Substitutions in an antibody Fv against a DUF1922 protein

The target is a DUF1922 domain-containing protein from Candidatus Bathyarchaeota: MYLVARCPSCGRLMMANTANKTRACPHCAHRAELVGLRVLGRAKTIQEAVALIQSLKEQQGDAEWEPRFKKFKA

The starting Fv has a heavy chain (HC) and a light chain (LC): VH: EVQLVESGGGLVQPGKSLKLSCEASGFKVRSEALHWVRQAPGRGLESVAYIDLDKNIIKYADAVKGRFTVSRDNAKNLLFLQMNILKSEDTAMYYCARADLEEDYWGQGTMVTVSS VL: DIQMTQSPSSLPASLGDRVTINCQASQDIDFYLNWYQQKPGKAPKLLIYYAMILKDGVPSRFSGSGSGRDSSFTISSLESEDIGSYYCQQFDDGMLTFGPGTKLEIK

Folding the sequences together gives this model.
């Protein structure tokens, strides 16, 4: 079983195997505990989890009309 | 179309400095994680730096920490690698890359030769 | 830091052969492993990501399997265009850490 979530540190999409208690973000290496992640979806296989990530990235691209910089304004 | 083009390589003496550029097209340098990767002649690929500028995350390989610095020019969509105190073991082809999941964009590389 | 090894370092093979390249990580990296092909004088190209998923446009003769510390890459029937170097690469920690490479040559 795999979780798809955003990294709590960098906000990029990551996948985690539920057999483990933690997962390092493949983008920034921040190690997150799975219980604290905001889960965006679950999948039985890696292929399904990747498809979900690709779908979420496409939704983000479709919603790119709004400026991305809102989440990083000081 | 996504493209990456490295420049600024050349022949330099040990202890000197060199600044490499990576010009990005088809995406914003600010928006994506990028990599500097090098390959010494006849050798394998070696990560130099990981850069996620929107998140202020920059990581360096141990071999280059304290000597190499990444910077950017968002207006010109450029990523830079400032290489100080160059050593002969820094001799390599330097690539700028964007890689995330199925993404795989690499430049053609720029050659840096450190020799007396 | 995560260290990667590959075997063999050099692999002479005949056209049509089944070719297998092995990769081992110093720690469990789950499925966070890619396979790259590099032709002489060219930048690397991604063939397989997440240990087993073929990138679009990659021929079906290429495959990957394994997870954790041990992964393998297979060419089911070697073609002349497959000459080059092959690298496994982990991304479990954000850095693109590559194996030492396997030079595939057609005899």
């Amino acid at each position: 079983m795999y979780l798809v979530a955003r990294c709590p540190s960098c906000g990029r999409l990551m996948m985690a195997n539920t057999a483990n208690k933690t997962r390092a973000c493949p983008h920034c290496a921040h190690r997150a505990e799975l219980v604290g992640l905001r889960v965006l979806g679950r999948a039985k296989t890696i292929q399904e989890a990747v498809a979900l990530i690709q779908s979420l990235k496409e939704q983000q691209g479709d919603a790119e009309w709004e400026p991305r910089f809102k989440k990083f304004k000081a | 179309e996504v493209q990456l083009v490295e420049s600024g390589g050349g022949l330099v003496q040990p202890g000197k400095s060199l600044k490499l550029s990576c010009e990005a097209s088809g995406f914003k340098v600010r928006s994506e994680a990028l990599h500097w990767v090098r390959q010494a002649p006849g050798r394998g690929l070696e990560s130099v730096a990981y850069i996620d500028l929107d998140k202020n995350i920059i990581k360096y390989a141990d071999a280059v920490k304290g000597r190499f610095t990444v910077s950017r020019d968002n207006a010109k969509n450029l990523l830079f690698l400032q290489m100080n105190i160059l050593k002969s073991e820094d001799t390599a082809m330097y690539y700028c890359a964007r890689a995330d999941l199925e993404e795989d964009y690499w430049g053609q590389g720029t050659m840096v030769t450190v020799s007396s | 830091d995560i260290q990667m090894t590959q075997s063999p370092s050099s692999l002479p093979a005949s056209l049509g052969d089944r070719v297998t390249i092995n990769c081992q990580a110093s720690q469990d990296i789950d499925f966070y492993l890619n396979w790259y092909q590099q032709k002489p004088g060219k930048a690397p190209k991604l063939l397989i990501y997440y240990a087993m998923i073929l990138k679009d446009g990659v021929p079906s003769r290429f495959s990957g399997s394994g997870s954790g510390r041990d992964s393998s890459f297979t060419i089911s029937s070697l073609e002349s265009e497959d000459i080059g170097s092959y690298y496994c690469q982990q991304f479990d920690d954000g850095m693109l850490t590559f194996g030492p490479g396997t030079k595939l040559e057609i005899k």

At the start, the LC covers a hydrophobic patch around target M15, I46 and V50 and meets target R23. The HC sits against target H27 and C28 and pairs acidic residues with target R12 and K57. All structures, and all verdicts on binding, are computed rather than measured. Numbering is sequential along each chain, and the parent is the best design so far.

1. HC E102 grazes target Q54, and LC D92 forms a salt bridge with target R23. Is the variant with HC E102Q and LC D92E predicted to bind more strongly or more weakly than the parent? More weakly. It has no reliable pose, so contacts cannot show which substitution is responsible.

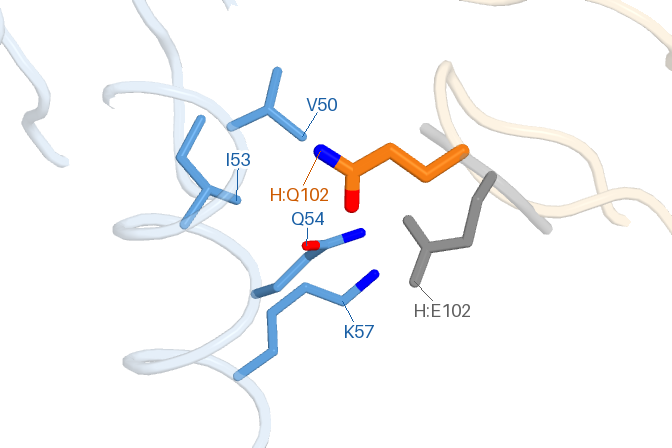
HC E102Q, overlaid on the parent's pose near target V50, I53, Q54 and K57, with the old side chain gray, the new orange and target residues blue. In every panel, a dashed line is a polar contact in that particular model; the text goes by what most predictions agree on, which may be fewer bonds.

2. Would LC D92E alone, at that salt bridge with target R23, be a predicted gain or loss? A loss. The pose is again uncertain. Glutamate keeps the charge but adds a methylene, so length may matter here. This substitution could also account for the previous result.

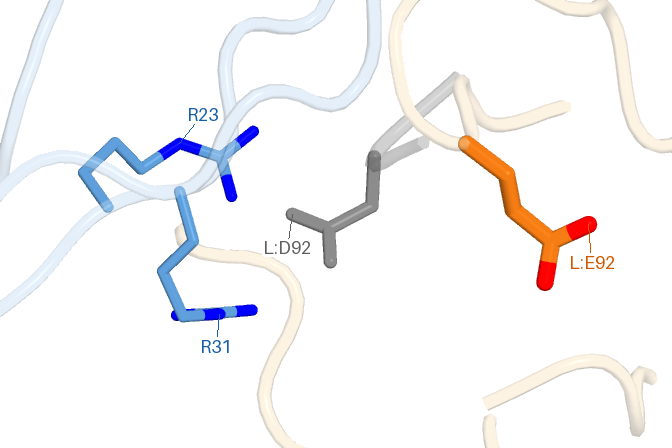
LC D92E, overlaid on the parent's pose near target R23 and R31.

3. LC M52 rests against target I46. Does predicted binding rise after LC M52N? No, it stays about flat, and the parent is kept. Asparagine hydrogen-bonds to target Q47, so a polar contact apparently makes up for the hydrophobic one.

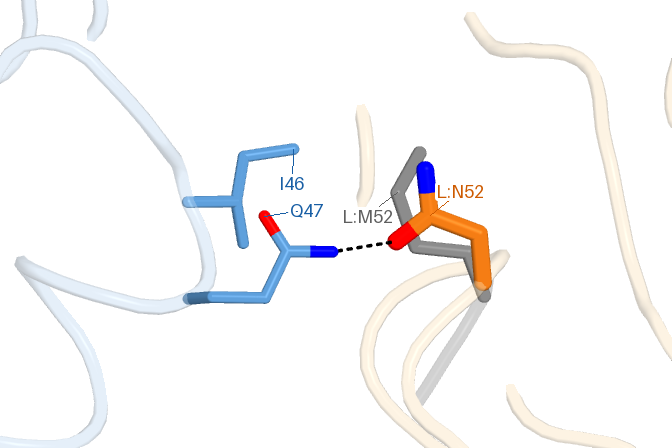
LC M52N with target I46 and Q47.

4. HC D100 forms a salt bridge with target K57. Does HC D100E strengthen the modelled hold on the target? No, it stays roughly where it was, and the substitution is not kept. Glutamate pairs with both target R12 and K57 and leans on target H27. The cost of ordering a longer side chain may offset the extra contacts.

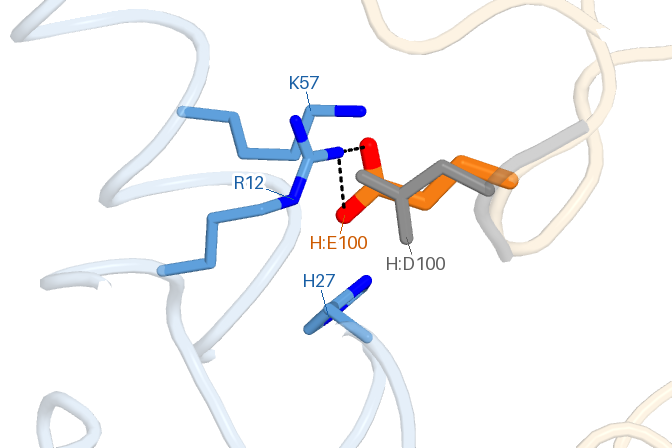
HC D100E with target R12, H27 and K57.

5. HC D100 pairs with target K57, HC L101 touches target I53, and LC D30 brushes target N17 and N20. Is the variant with HC D100S, HC L101K and LC D30S predicted to improve on the parent? No, it is a large step backward. No dependable pose emerges. Removing acids and adding lysine plausibly suits this basic site poorly, though the effects cannot be separated.

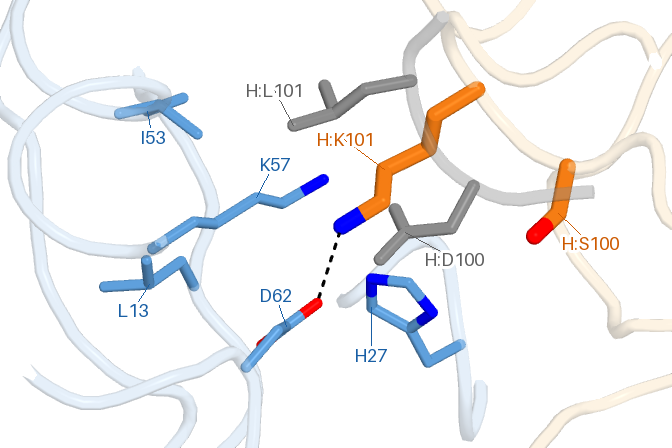
HC L101K and D100S with target L13, H27, I53, K57 and D62.

6. HC Y50 lies against target H27 and hydrogen-bonds to its backbone, while LC D30 skims target N17 and N20 and LC D92 pairs with target R23. Would HC Y50K, LC D30G and LC D92E together compromise the predicted hold? Yes, they likely would. The variant cannot be placed with confidence. LC D92E is unfavorable alone, so the part played by the others is unknown.

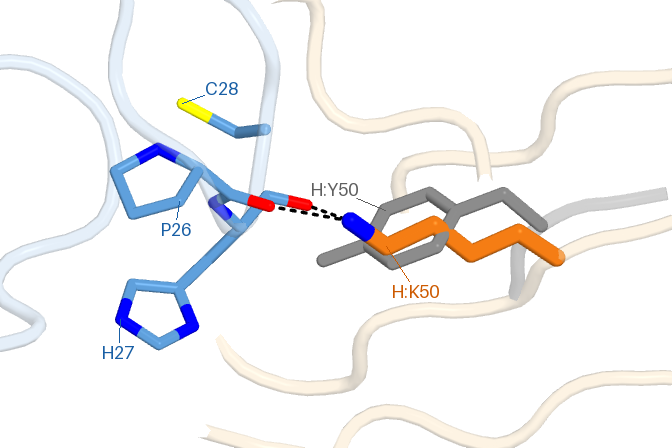
HC Y50K with target P26, H27 and C28.

7. LC Y32 hydrogen-bonds to target R23 and the M15 backbone, and touches target R23 and P26. LC I53 meets target Q47 and V50, while HC S31 has no lasting contact. Is the variant with HC S31D, LC Y32T and LC I53V a stronger or weaker predicted binder? Weaker. Its pose is unresolved, but the smaller LC side chains may cover less of the target.

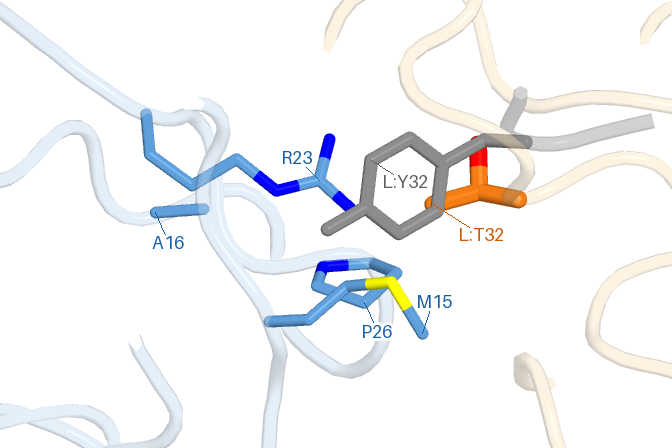
LC Y32T with target M15, A16, R23 and P26.

8. Would LC Y32R, replacing the same tyrosine against target M15, R23 and P26, be a gain or a loss for computed binding? A large loss. There is no trustworthy pose, but repulsion between the new arginine and target R23 is a reasonable inference, along with loss of the ring's packing.

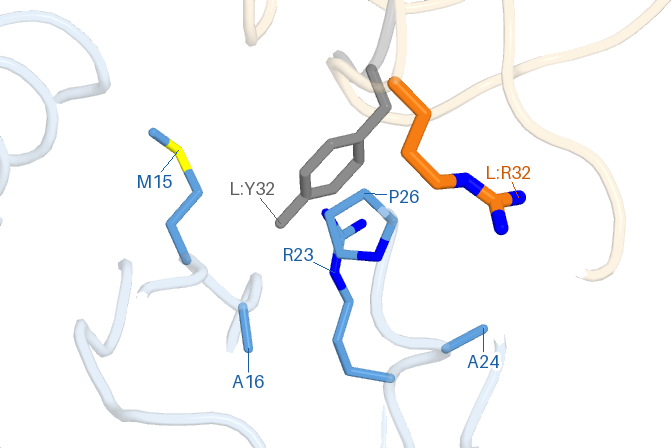
LC Y32R with target M15, A16, R23, A24 and P26.

9. Neither HC S31 nor HC L53 touches the target steadily. Does predicted binding rise after HC S31R and HC L53N? Yes, and this variant becomes the parent. In a shifted pose, HC R31 makes a backbone hydrogen bond to target R12 despite their like charges, and HC N53 lies against target C28, bonding backbone to backbone. HC E32 now pairs with target R12, and HC A33 engages target H27 and C28. The salt bridges of HC D52 and D100 are lost, as is HC Y50's packing against target H27. The new seating may explain the gain, but neither substitution can be credited alone.

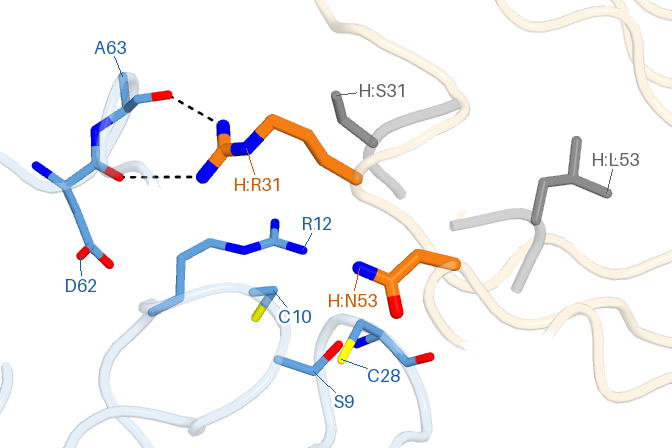
HC S31R and L53N, with the old binder overlaid on the new pose, near target S9, C10, R12 and C28.

10. In this parent, HC E102 has no stable target contact. Does HC E102I strengthen the modelled hold? No, it weakens it. The pose moves, isoleucine meets target Q54, and HC D100 regains its salt bridge with target K57. These added contacts do not explain the loss, though removing an acid near a basic surface might.

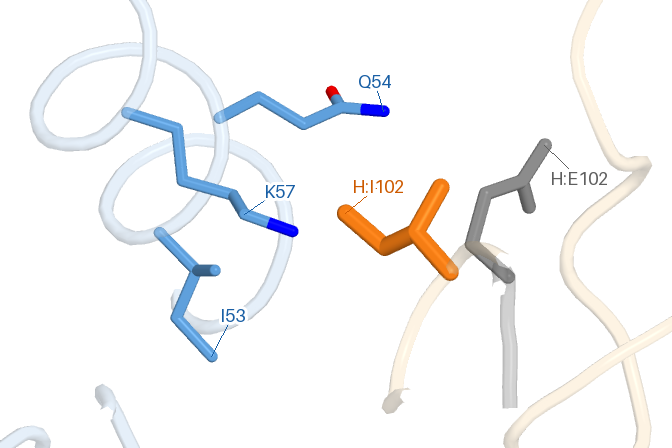
HC E102I with target I53, Q54 and K57.

11. HC N56 has no regular partner on the target, and LC M52 now rests on target Q47. Is the variant with HC N56G and LC M52N a predicted improvement? No, a step backward. LC N52 hydrogen-bonds to target Q47, and HC G56 finds no steady contact. As the pose shifts, HC A33 loses target H27 and C28, and HC N53 its packing against target C28. Glycine may loosen its loop, but this variant does not isolate it.

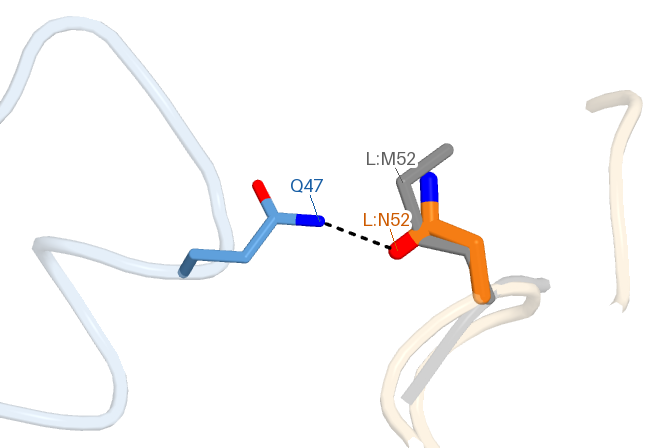
LC M52N with target Q47.

12. HC D54 hydrogen-bonds to target S9. Would HC D54N likely compromise the hold? Unlikely; it is predicted to tighten, and this variant becomes the parent. Asparagine only grazes target S9, so the contacts do not explain the gain. A neutral amide may be cheaper to draw out of water than an unpaired charge.

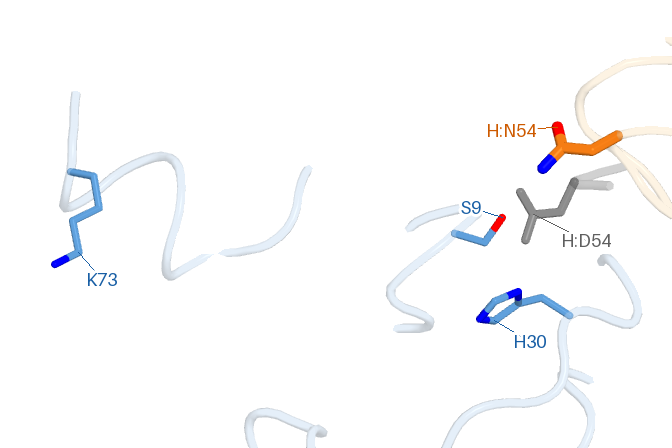
HC D54N with target S9, H30 and K73.

13. HC A33 bonds backbone to backbone with target H27 and sits against target C28. Is the HC A33L variant a stronger or weaker predicted binder than the parent? Far weaker. Leucine touches both residues, but the backbone bond is gone. The pose shifts, and HC D100 and LC M52 lose their packing against target H27 and Q47, respectively. Leucine is probably too bulky for so close an approach.

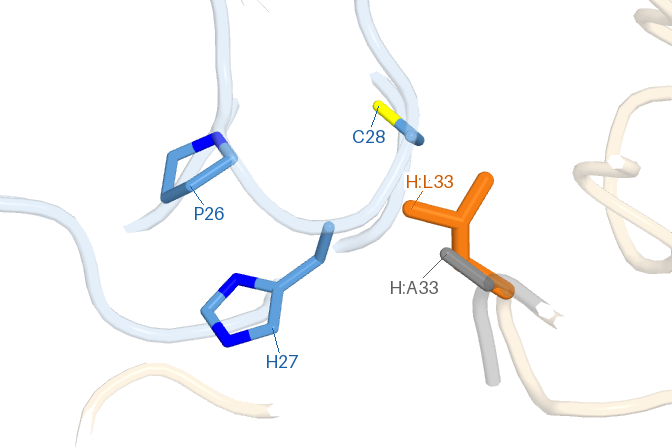
HC A33L, with the old binder overlaid on the new pose, near target P26, H27 and C28.

14. HC A33 meets target H27 and C28, and LC D30 hydrogen-bonds to target Y2 and N17. LC Y32 bonds to the target N17 backbone and lies against target R23. Would HC A33P, LC D30E and LC Y32D together be a predicted gain or loss? A gain, and all are carried forward. In a shifted pose, HC P33 touches target R12, LC E30 hydrogen-bonds to target N17 and N20, and LC D32 forms a salt bridge with target R23. LC F31 gains packing against target M15 and R23, and LC Y49 against target V50, while HC Y50 and LC Y50 each lose some. Charge pairing at LC 32 would fit the opposite result with arginine, though no substitution is isolated here.

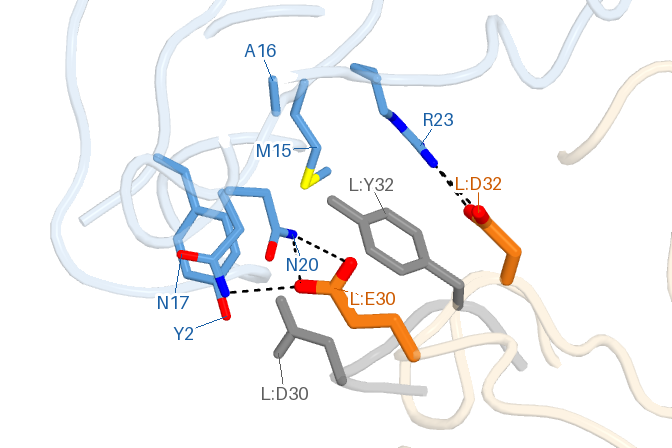
LC D30E and Y32D with target Y2, M15, A16, N17, N20 and R23.

15. LC D32 pairs with target R23, and LC M52 touches target I46. Does predicted binding rise after LC D32Y and LC M52N? No, it falls. Tyrosine hydrogen-bonds to target R23 and the M15 backbone, and asparagine to target Q47. The pose moves, HC D100 replaces HC E102 at target K57, and hydrogen bonds to target H27 and N17 disappear. New HC packing apparently cannot offset these losses and that of the salt bridge to target R23.

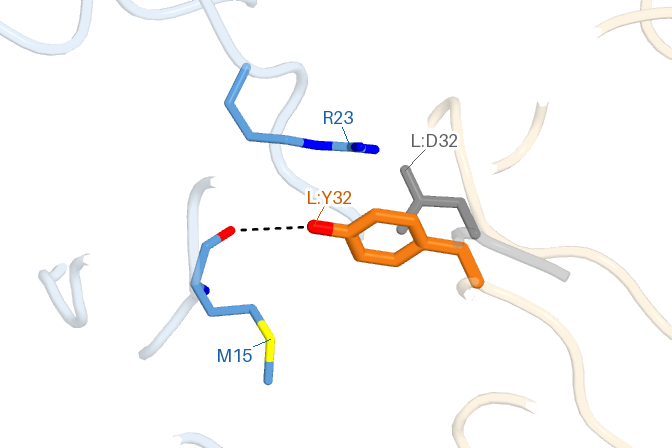
LC D32Y with target M15 and R23.

16. LC D32 holds target R23 in the parent, while LC D92 no longer has a steady partner. Do LC D32Y and LC D92E strengthen the modelled hold? No, it becomes much weaker. Tyrosine lies across target M15, R23 and P26, and LC E92 remains unengaged. In the altered pose, LC E30 trades target N17 for R23, and HC R31 and D100 lose their hydrogen bonds to target R12 and H27. Both returns to tyrosine fare poorly, suggesting a preference for aspartate, although each comes with another substitution.

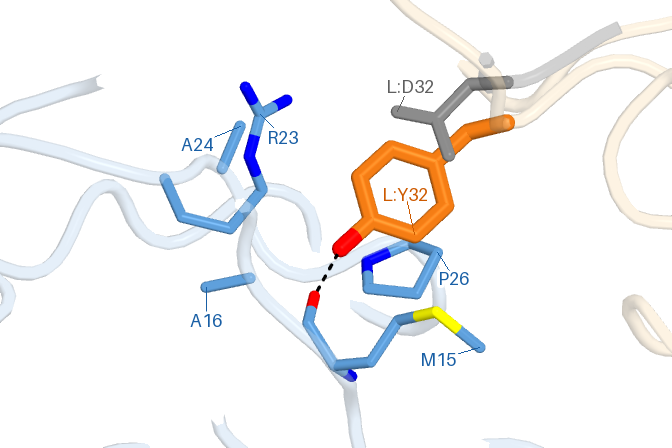
LC D32Y with target M15, A16, R23, A24 and P26.

Variant 14 is the best overall and is predicted to bind far better than the start. It carries HC S31R, A33P, L53N and D54N, with LC D30E and Y32D.

Its sequence is: VH: EVQLVESGGGLVQPGKSLKLSCEASGFKVRREPLHWVRQAPGRGLESVAYIDNNKNIIKYADAVKGRFTVSRDNAKNLLFLQMNILKSEDTAMYYCARADLEEDYWGQGTMVTVSS VL: DIQMTQSPSSLPASLGDRVTINCQASQDIEFDLNWYQQKPGKAPKLLIYYAMILKDGVPSRFSGSGSGRDSSFTISSLESEDIGSYYCQQFDDGMLTFGPGTKLEIK

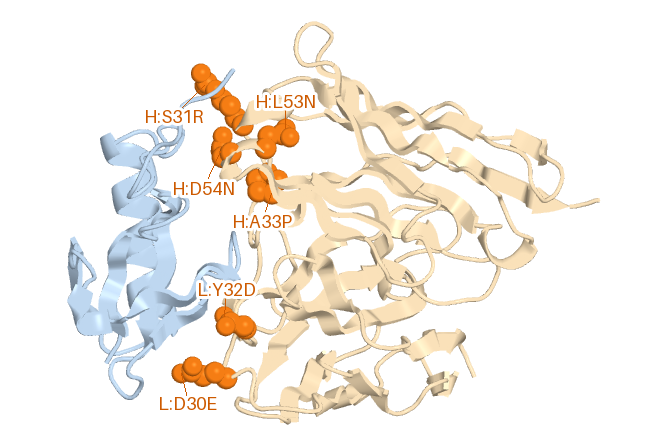
The whole final complex, with the target pale blue, the binder pale orange and side chains that differ from the start as orange spheres.

The predictions favor acids facing the target's basic residues: HC E32 at target R12, HC E102 at target K57 and LC D32 at target R23. Aromatic and hydrophobic side chains, LC F31, Y49, Y50, M52 and I53, cover the patch around target M15, I46 and V50. LC E30 accepts hydrogen bonds from target N17 and N20, while polar HC D100 and hydrophobic HC L101 meet target H27 and P26. Also favored are a compact residue at HC 33, a neutral amide at HC 54, and HC R31 together with N53.

The predictions argue against arginine at LC 32, leucine at HC 33, isoleucine at HC 102 and glutamate at LC 92, and against removing acids while adding lysine at HC 101. Added contacts alone are a poor guide, since a substitution can reseat the whole binder.